Substitutions in a nanobody against a fungal EthD domain-containing protein

The target, an EthD domain-containing protein from Mycosphaerellales: MPPPTYTLTILYPAGTTFNMPYYLSTHMPLAEKHWKPYGAQSWKVVQLPHDAPYCVQATVKWGSREEFLKALAGPEVEEIKGDVKNFSDREPIMLVGEVVGSSS

The starting nanobody: QVQLVESGGGLVQAGGSLRLSCAASGYIFDLYNMGWFRQAPGKEREGVAAMIGFLGRPLYADSVKGRFTISRDKGKNTVYLQMDSLKPEDTATYYCAAKHQASLSPDDYHWGQGTQVTVSS

This is the structural model for those sequences.
């Protein structure tokens, strides 16, 4: 059986001044460029409702926990981190985990 | 399981320097707030320095600002505390601590065993 896939969830706190056009057109493609060689597969970005405790949620699917860990340990993440100031006035919260079930 | 092992403590004269190291295992470095706490005899444990958030912003207790510097080496999975201009009041057991950035509990820290720093006058 292949190893379970791994999901990175990124949440930006409610009240963040957040540049969604930049995030979608520049930041997420930058992250994809750097992380695809490490096994990043797909991403989604959700604009959350105004009354939610977070305003933006992004998810990135990875082929495995091992691939994700190598990506995070690599030097490329520093450019991704350094770009956050260009679209957000607050830092995200990061959640990670194995996918233990899915419809697909 | 998160495990933290401190080293680098010792006896030093006032005005001297020490560098503490905290070797970490069992966790993802960028997902944890990492820091140093200290406890002197008869006192409560207090925060000294921390690296906060995904971006790793340093924070310092007022009593150590300008004298102590926190840093990390992701390749070695190690956090450092450079302590300069040491004073006798810095004498304490120093603990490395880690807390997942998404944790909602104020007390959900993983702790090392501690390393003794003694500053003689």
């Amino acid at each position: 059986m292949p190893p379970p896939t791994y999901t990175l969830t990124i949440l930006y706190p409610a009240g963040t001044t957040f540049n969604m056009p930049y995030y979608l057109s520049t930041h997420m493609p930058l992250a994809e460029k750097h992380w695809k060689p490490y096994g990043a597969q797909s991403w989604k970005v959700v604009q959350l409702p105004h009354d939610a405790p977070y305003c933006v949620q992004a998810t990135v699917k990875w082929g495995s926990r091992e691939e994700f860990l190598k990506a995070l340990a690599g030097p490329e993440v520093e450019e991704i981190k350094g770009d956050v100031k260009n679209f957000s006035d607050r830092e995200p919260i990061m959640l990670v985990g194995e996918v233990v079930g899915s419809s697909s | 399981q998160v495990q933290l092992v401190e080293s680098g403590g010792g006896l030093v004269q006032a005005g001297g320097s020490l560098r503490l190291s905290c070797a970490a295992s069992g966790y993802i470095f960028d997902l944890y707030n990492m820091g140093w706490f200290r406890q002197a005899p008869g006192k409560e444990r207090e925060g000294v320095a921390a690296m906060i958030g995904f971006l790793g912003r340093p924070l310092y207790a007022d009593s150590v600002k300008g004298r102590f510097t926190i840093s990390r080496d992701k390749g070695k999975n190690t956090v450092y505390l450079q302590m300069d201009s040491l004073k006798p009041e810095d004498t304490a057991t120093y603990y490395c601590a880690a807390k997942h950035q998404a944790s909602l509990s104020p007390d959900d820290y993983h702790w090392g065993q501690g390393t003794q720093v003694t500053v003689s006058s």

The site combines a helical stretch of the target (Leu69, Leu72, Glu78, Lys81), a loop carrying Glu91 and a strand carrying Met94, Leu95 and Val96. The nanobody meets it with all three CDRs and a little framework. Numbering is sequential along each chain, not by an antibody scheme. All structures and binding changes here are predicted rather than measured. Substitutions are always in the binder, and each mutant is made from the running best.

1. Leu55Val and Arg57Leu change CDR2, where Leu55 rests against target Lys81 and Glu91, and Arg57 forms a salt bridge with Glu91. The model says the pair weakens the interface. No reliable pose emerges; losing the charge pair and shortening residue 55 could both contribute.

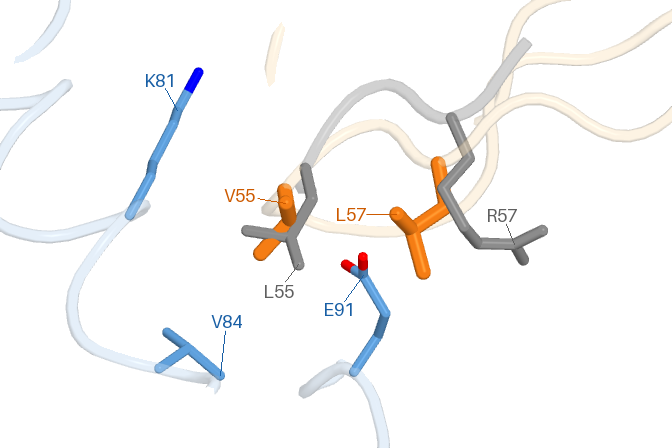
Leu55Val and Arg57Leu near Lys81, Val84 and Glu91, with old side chains gray, new ones orange and target residues blue. Here and below, any dashes link polar atoms that lie close in one sampled model; the text follows the consensus of the predictions, so the two can differ.

2. Leu31Glu and Phe54Asn replace a CDR1 leucine lying on target Met94 and Val96 and a CDR2 ring lying against Lys81 and Met94. Once they are made, the binder is predicted to grip more loosely. Its placement is uncertain, but polar groups probably suit this greasy patch poorly.

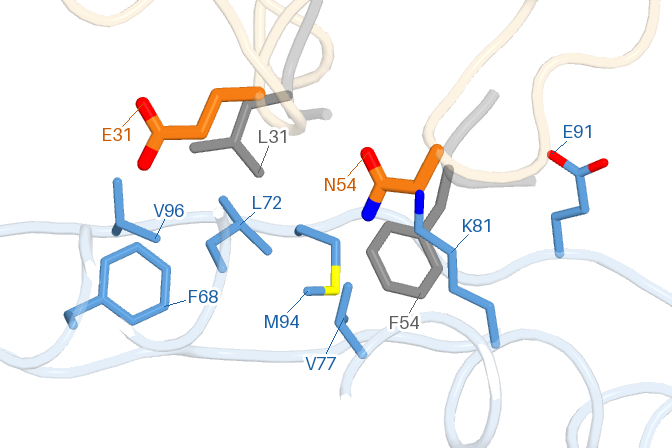
Leu31Glu and Phe54Asn, overlaid on the earlier pose, near target Lys81, Met94 and Val96.

3. Phe54Ser and Arg57Tyr exchange that same ring and the partner of target Glu91. Their predicted effect is to reduce binding. The model cannot settle on a pose, and either the missing ring or the missing charge might be responsible.

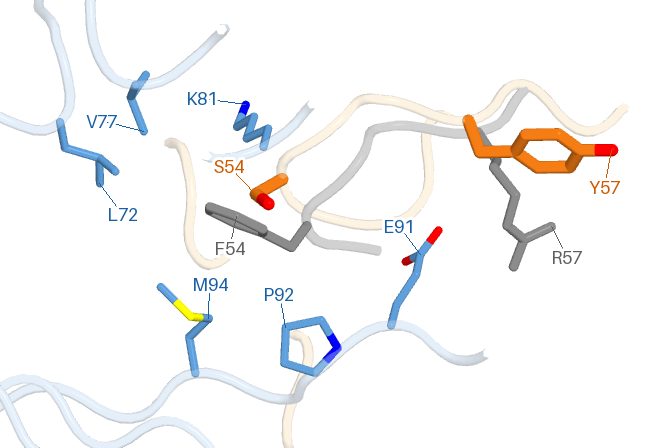
Phe54Ser and Arg57Tyr, overlaid on the earlier pose, near target Lys81, Glu91 and Met94.

4. Leu31Trp and His100Trp enlarge the residue on target Met94 and Val96 and a CDR3 residue that only grazes Met94. As a result, predicted affinity decreases. There is no trustworthy pose, though two tryptophans may simply crowd the strand.

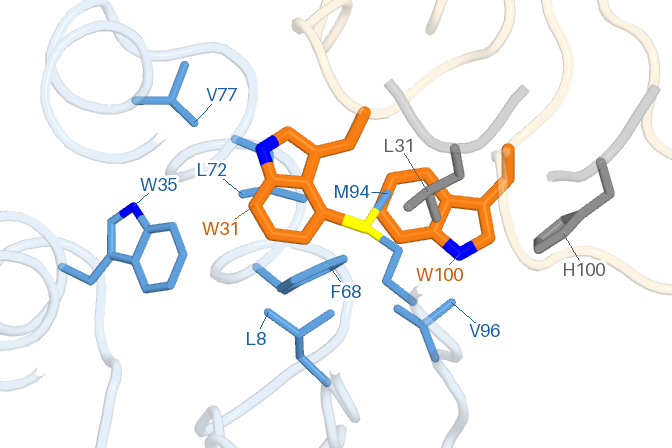
Leu31Trp and His100Trp near target Leu72, Met94 and Val96.

5. Leu55Phe changes just the leucine against target Lys81 and Glu91. The computed result is a gain in binding, and this becomes the running best. Phe55 keeps both contacts and reaches Val84, while binder Ala102 eases off Leu95. The broader ring likely covers more nonpolar surface, including the hydrocarbon stems of the charged residues.

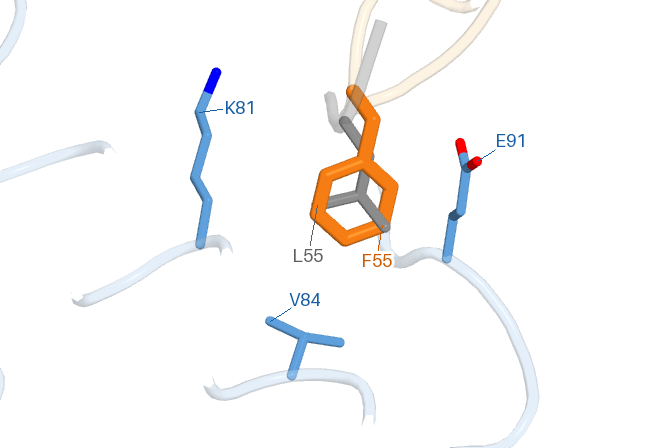
Leu55Phe beside target Lys81, Val84 and Glu91.

6. Leu31Trp returns with Phe54Asp. Leu31 sits on target Met94 and Val96, while Phe54 now touches Lys81, Val84, Glu91, Pro92 and Met94. The model says the interface weakens sharply, and it offers no dependable pose. A carboxylate in the ring's place near Glu91 is a plausible cause, but the tryptophan may share the blame.

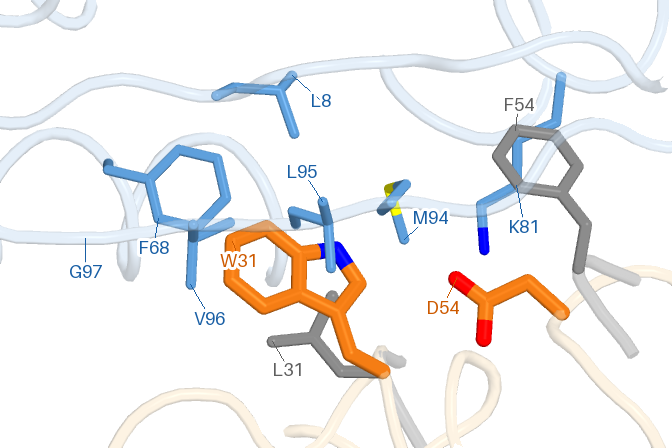
Leu31Trp and Phe54Asp, overlaid on the earlier pose, near target Lys81, Met94 and Val96.

7. Leu31Ile and Ala102Gly alter the contact with target Met94 and Val96 and a methyl group brushing Ile93 and Leu95. The binder is expected to grip about as tightly as the running best, which stays unchanged. Ile31 keeps both partners and Gly102 still skims Ile93, so little seems to move.

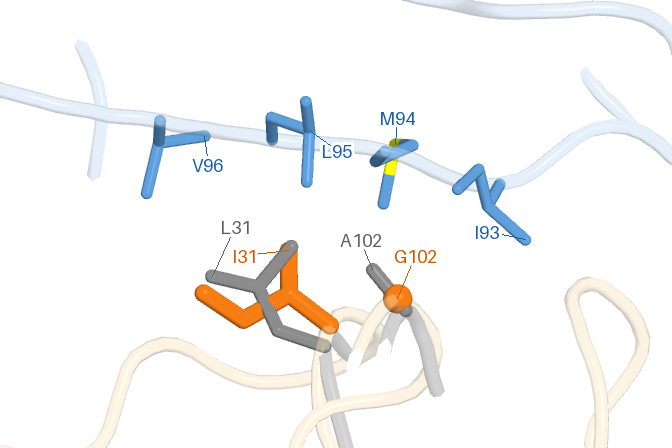
Leu31Ile and Ala102Gly along target Ile93, Met94, Leu95 and Val96.

8. Leu31Asp and Phe54Leu change the two side chains that share target Met94. In the prediction, this greatly reduces binding. No clear pose is found; a charge on the nonpolar strand and a smaller residue 54 are both suspects.

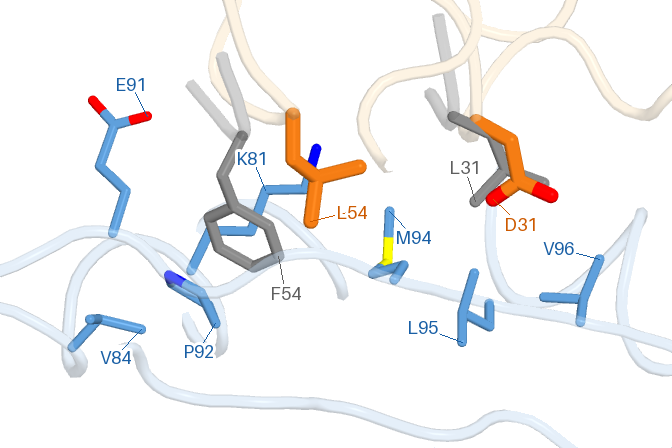
Leu31Asp and Phe54Leu, overlaid on the earlier pose, near target Lys81, Met94 and Val96.

9. Phe54Trp enlarges the ring lying between target Lys81 and Met94. Modelled affinity decreases. Trp54 keeps those partners and the backbone hydrogen bonds to Lys81 and Glu91, and it adds Val77, but its packing against Val84, Glu91 and Pro92 disappears. Although binder Ala102 regains Leu95, the larger ring appears to fit less well.

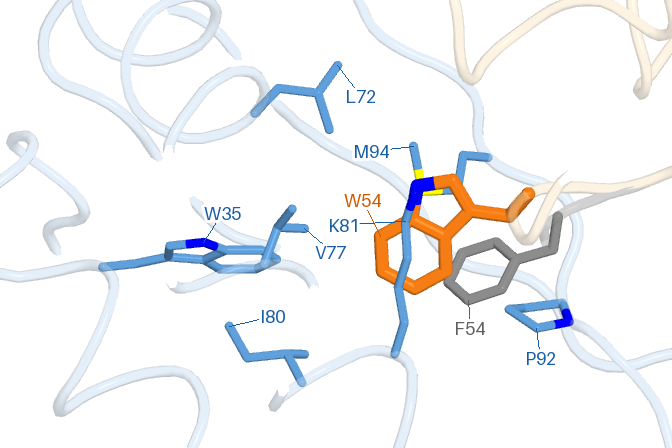
Phe54Trp among target Val77, Lys81, Pro92 and Met94.

10. Ile52Val and Gly53Ile change CDR2 residues with little direct role: Ile52 has no lasting target contact, and Gly53 just brushes Glu91. The predicted result is a large gain in binding, and both are carried forward. Val52 only grazes Glu91 and Ile53 makes no stable contact, but binder Phe54 now reaches Leu72 and Val77, and Phe55 reaches Pro92. Phe54 lets go of Glu91, and binder Asp30 loses its salt bridge to Lys81. The pair probably reshapes the loop and seats the rings better, though the credit cannot be divided.

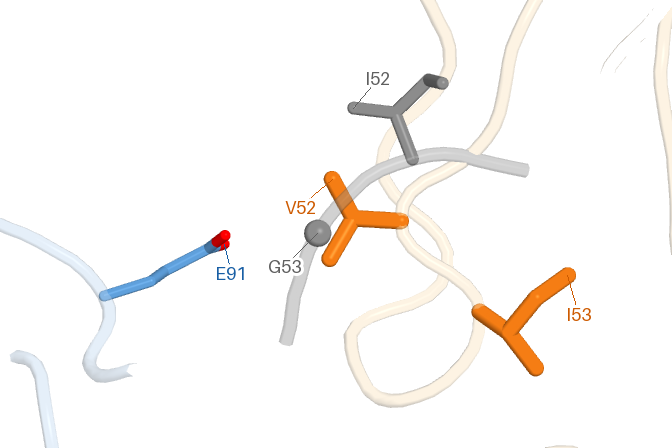
Ile52Val and Gly53Ile near target Glu91.

11. Leu104Arg changes a CDR3 residue in faint contact with target Tyr54. The model says the interface becomes much weaker. Arg104 still only skims Tyr54, but the pose shifts. Binder Phe54 loses Leu72, Val77 and its hydrogen bond to Lys81, while Asp30 regains Lys81 but approaches the like charge of Glu78. Unseating the ring may be the cost; the contacts do not show why the shift occurs.

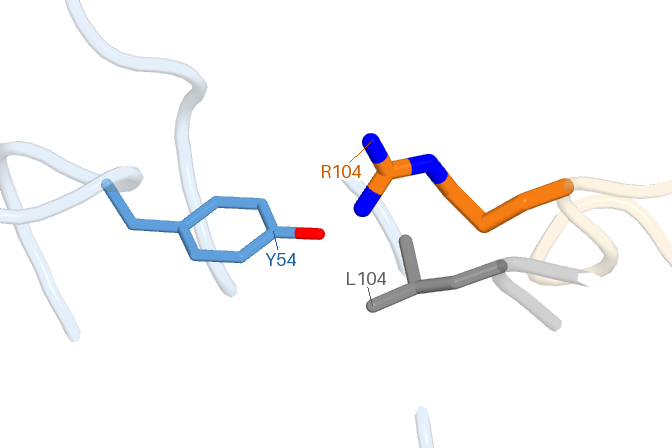
Leu104Arg beside target Tyr54.

12. Val52Thr and Pro58Ile replace one residue that grazes target Glu91 and another with no persistent target contact. The binder is predicted to grip more tightly, making this the running best. Thr52 and Ile58 touch no more than their predecessors, while binder Ala102 settles against Ile93. An indirect effect on loop shape is possible, but the contacts explain little.

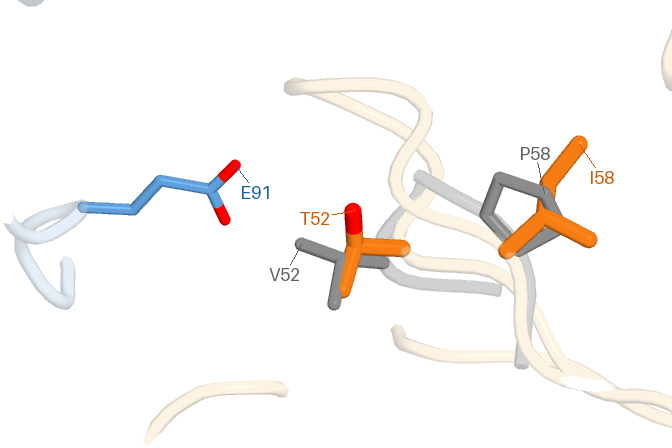
Val52Thr and Pro58Ile near target Glu91.

13. Phe54Val and Arg57Ala shrink the ring among target Leu72, Val77, Lys81 and Met94 and the arginine paired with Glu91. The computed effect is a steep reduction in binding. No credible pose remains, presumably because a hydrophobic anchor and a salt bridge go together.

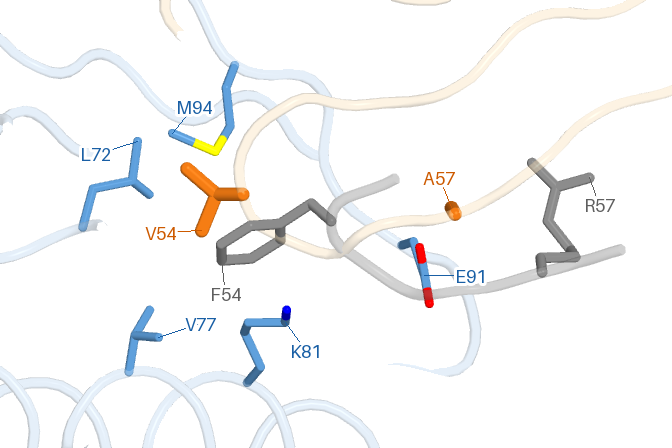
Phe54Val and Arg57Ala near target Leu72, Val77, Lys81, Glu91 and Met94.

14. Phe54Leu and Ala102Met change that ring and the alanine on target Ile93 and Leu95. Predicted affinity falls a long way. Leu54 keeps Lys81 and Met94 but misses Leu72 and Val77. Met102 finds no new partners, and binder Gln101 stops packing against Met94. Leucine seems too small to fill the ring's place, although the methionine may also hurt.

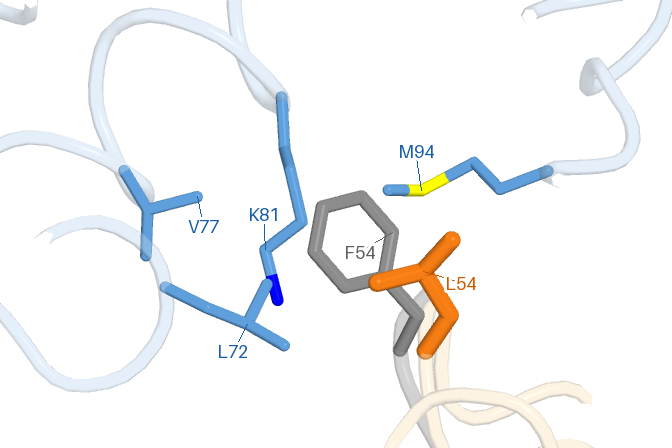
Phe54Leu among target Leu72, Val77, Lys81 and Met94.

15. Leu31Ile is now made alone, at the contact with target Met94 and Val96. The modelled result is a loss of binding relative to the running best. Ile31 keeps Met94 but misses Val96, and binder Ala102 slips off Ile93. In mutant 7 isoleucine kept both partners with no net cost, so its fit apparently depends on the surrounding residues.

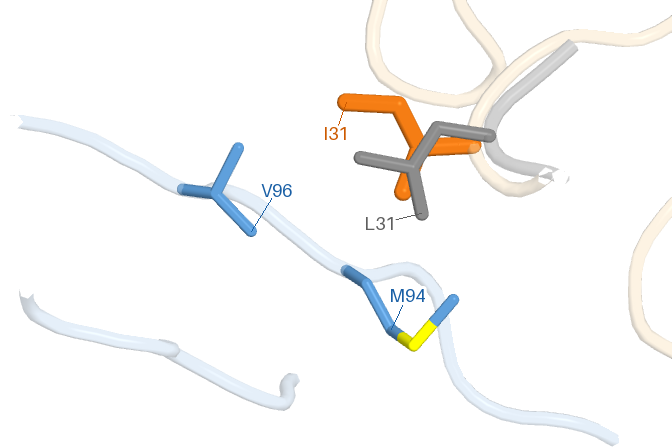
Leu31Ile beside target Met94 and Val96.

16. Phe55Leu and Pro106Glu replace the ring on target Lys81, Val84, Glu91 and Pro92 and a CDR3 proline with no regular target contact. The model says they weaken the interface severely. Leu55 trades Lys81 and Pro92 for Lys85 and Arg90, and Glu106 finds no steady partner. Despite new hydrogen bonds to Glu91, binder Phe54 loses Leu72, Val77 and its hydrogen bond to Lys81. As in mutant 5, phenylalanine looks preferable at 55, though Glu106 may contribute.

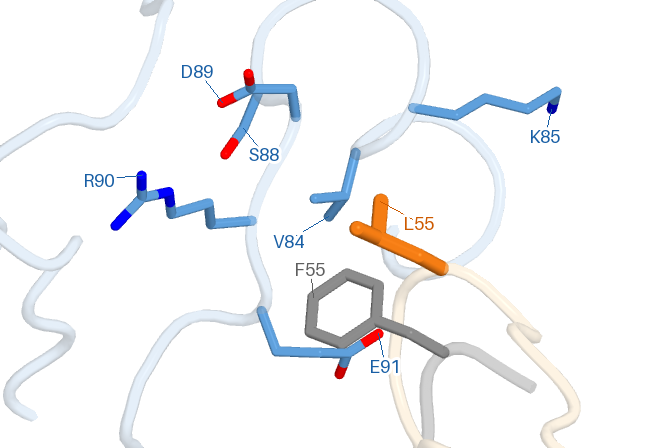
Phe55Leu, with the earlier binder overlaid on the new pose, near target Val84, Lys85, Arg90 and Glu91.

17. Phe54Gln and Phe55Glu replace both rings, which together span target Leu72, Val77, Lys81, Val84, Glu91, Pro92 and Met94. The binder is expected to grip far more loosely. Its pose is unresolved; much nonpolar contact is probably lost, and Glu55 may repel Glu91.

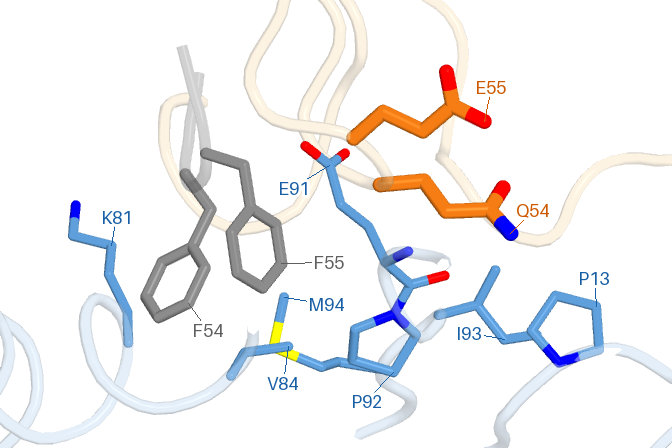
Phe54Gln and Phe55Glu, overlaid on the earlier pose, near target Lys81, Val84, Glu91 and Met94.

The overall best is mutant 12, which carries Ile52Thr, Gly53Ile, Leu55Phe and Pro58Ile relative to the start. It has a confidently modelled interface and is predicted to bind far better than the starting nanobody.

Its sequence: QVQLVESGGGLVQAGGSLRLSCAASGYIFDLYNMGWFRQAPGKEREGVAAMTIFFGRILYADSVKGRFTISRDKGKNTVYLQMDSLKPEDTATYYCAAKHQASLSPDDYHWGQGTQVTVSS

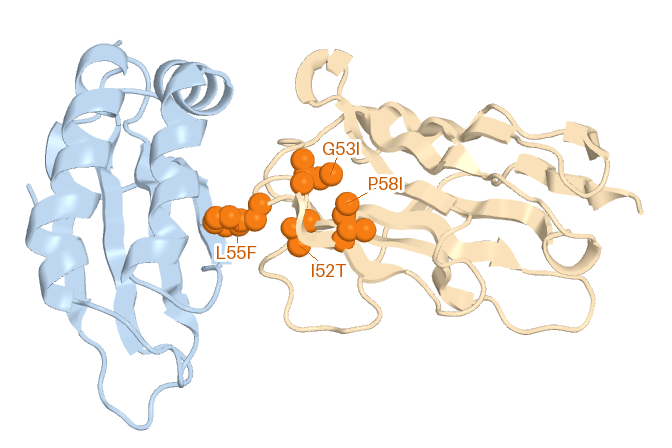
The final complex, with the target pale blue, the binder pale orange and side chains that differ from the start as orange spheres.

The predictions favor two phenylalanines in CDR2: Phe54 against target Leu72, Val77, Lys81 and Met94, and Phe55 against Lys81, Val84, Glu91 and Pro92. Behind them, the preferred loop has Thr52, Ile53 and Ile58, which seem to act indirectly and were only changed in pairs. Along the target's strand, the favored design puts Leu31 on Met94 and Val96, Gln101 in a hydrogen bond with the Met94 backbone, and Ala102 on Ile93 and Leu95. It also keeps salt bridges from binder Arg57 to Glu91 and from Lys74 to Glu78, though neither is tested alone.

The predictions argue against tryptophan at binder position 54 and arginine at 104. With less certainty, because the substitutions came in pairs, they also disfavor smaller or polar residues at 54 and 55, acidic or bulky ones at 31, and removing the positive charge at 57.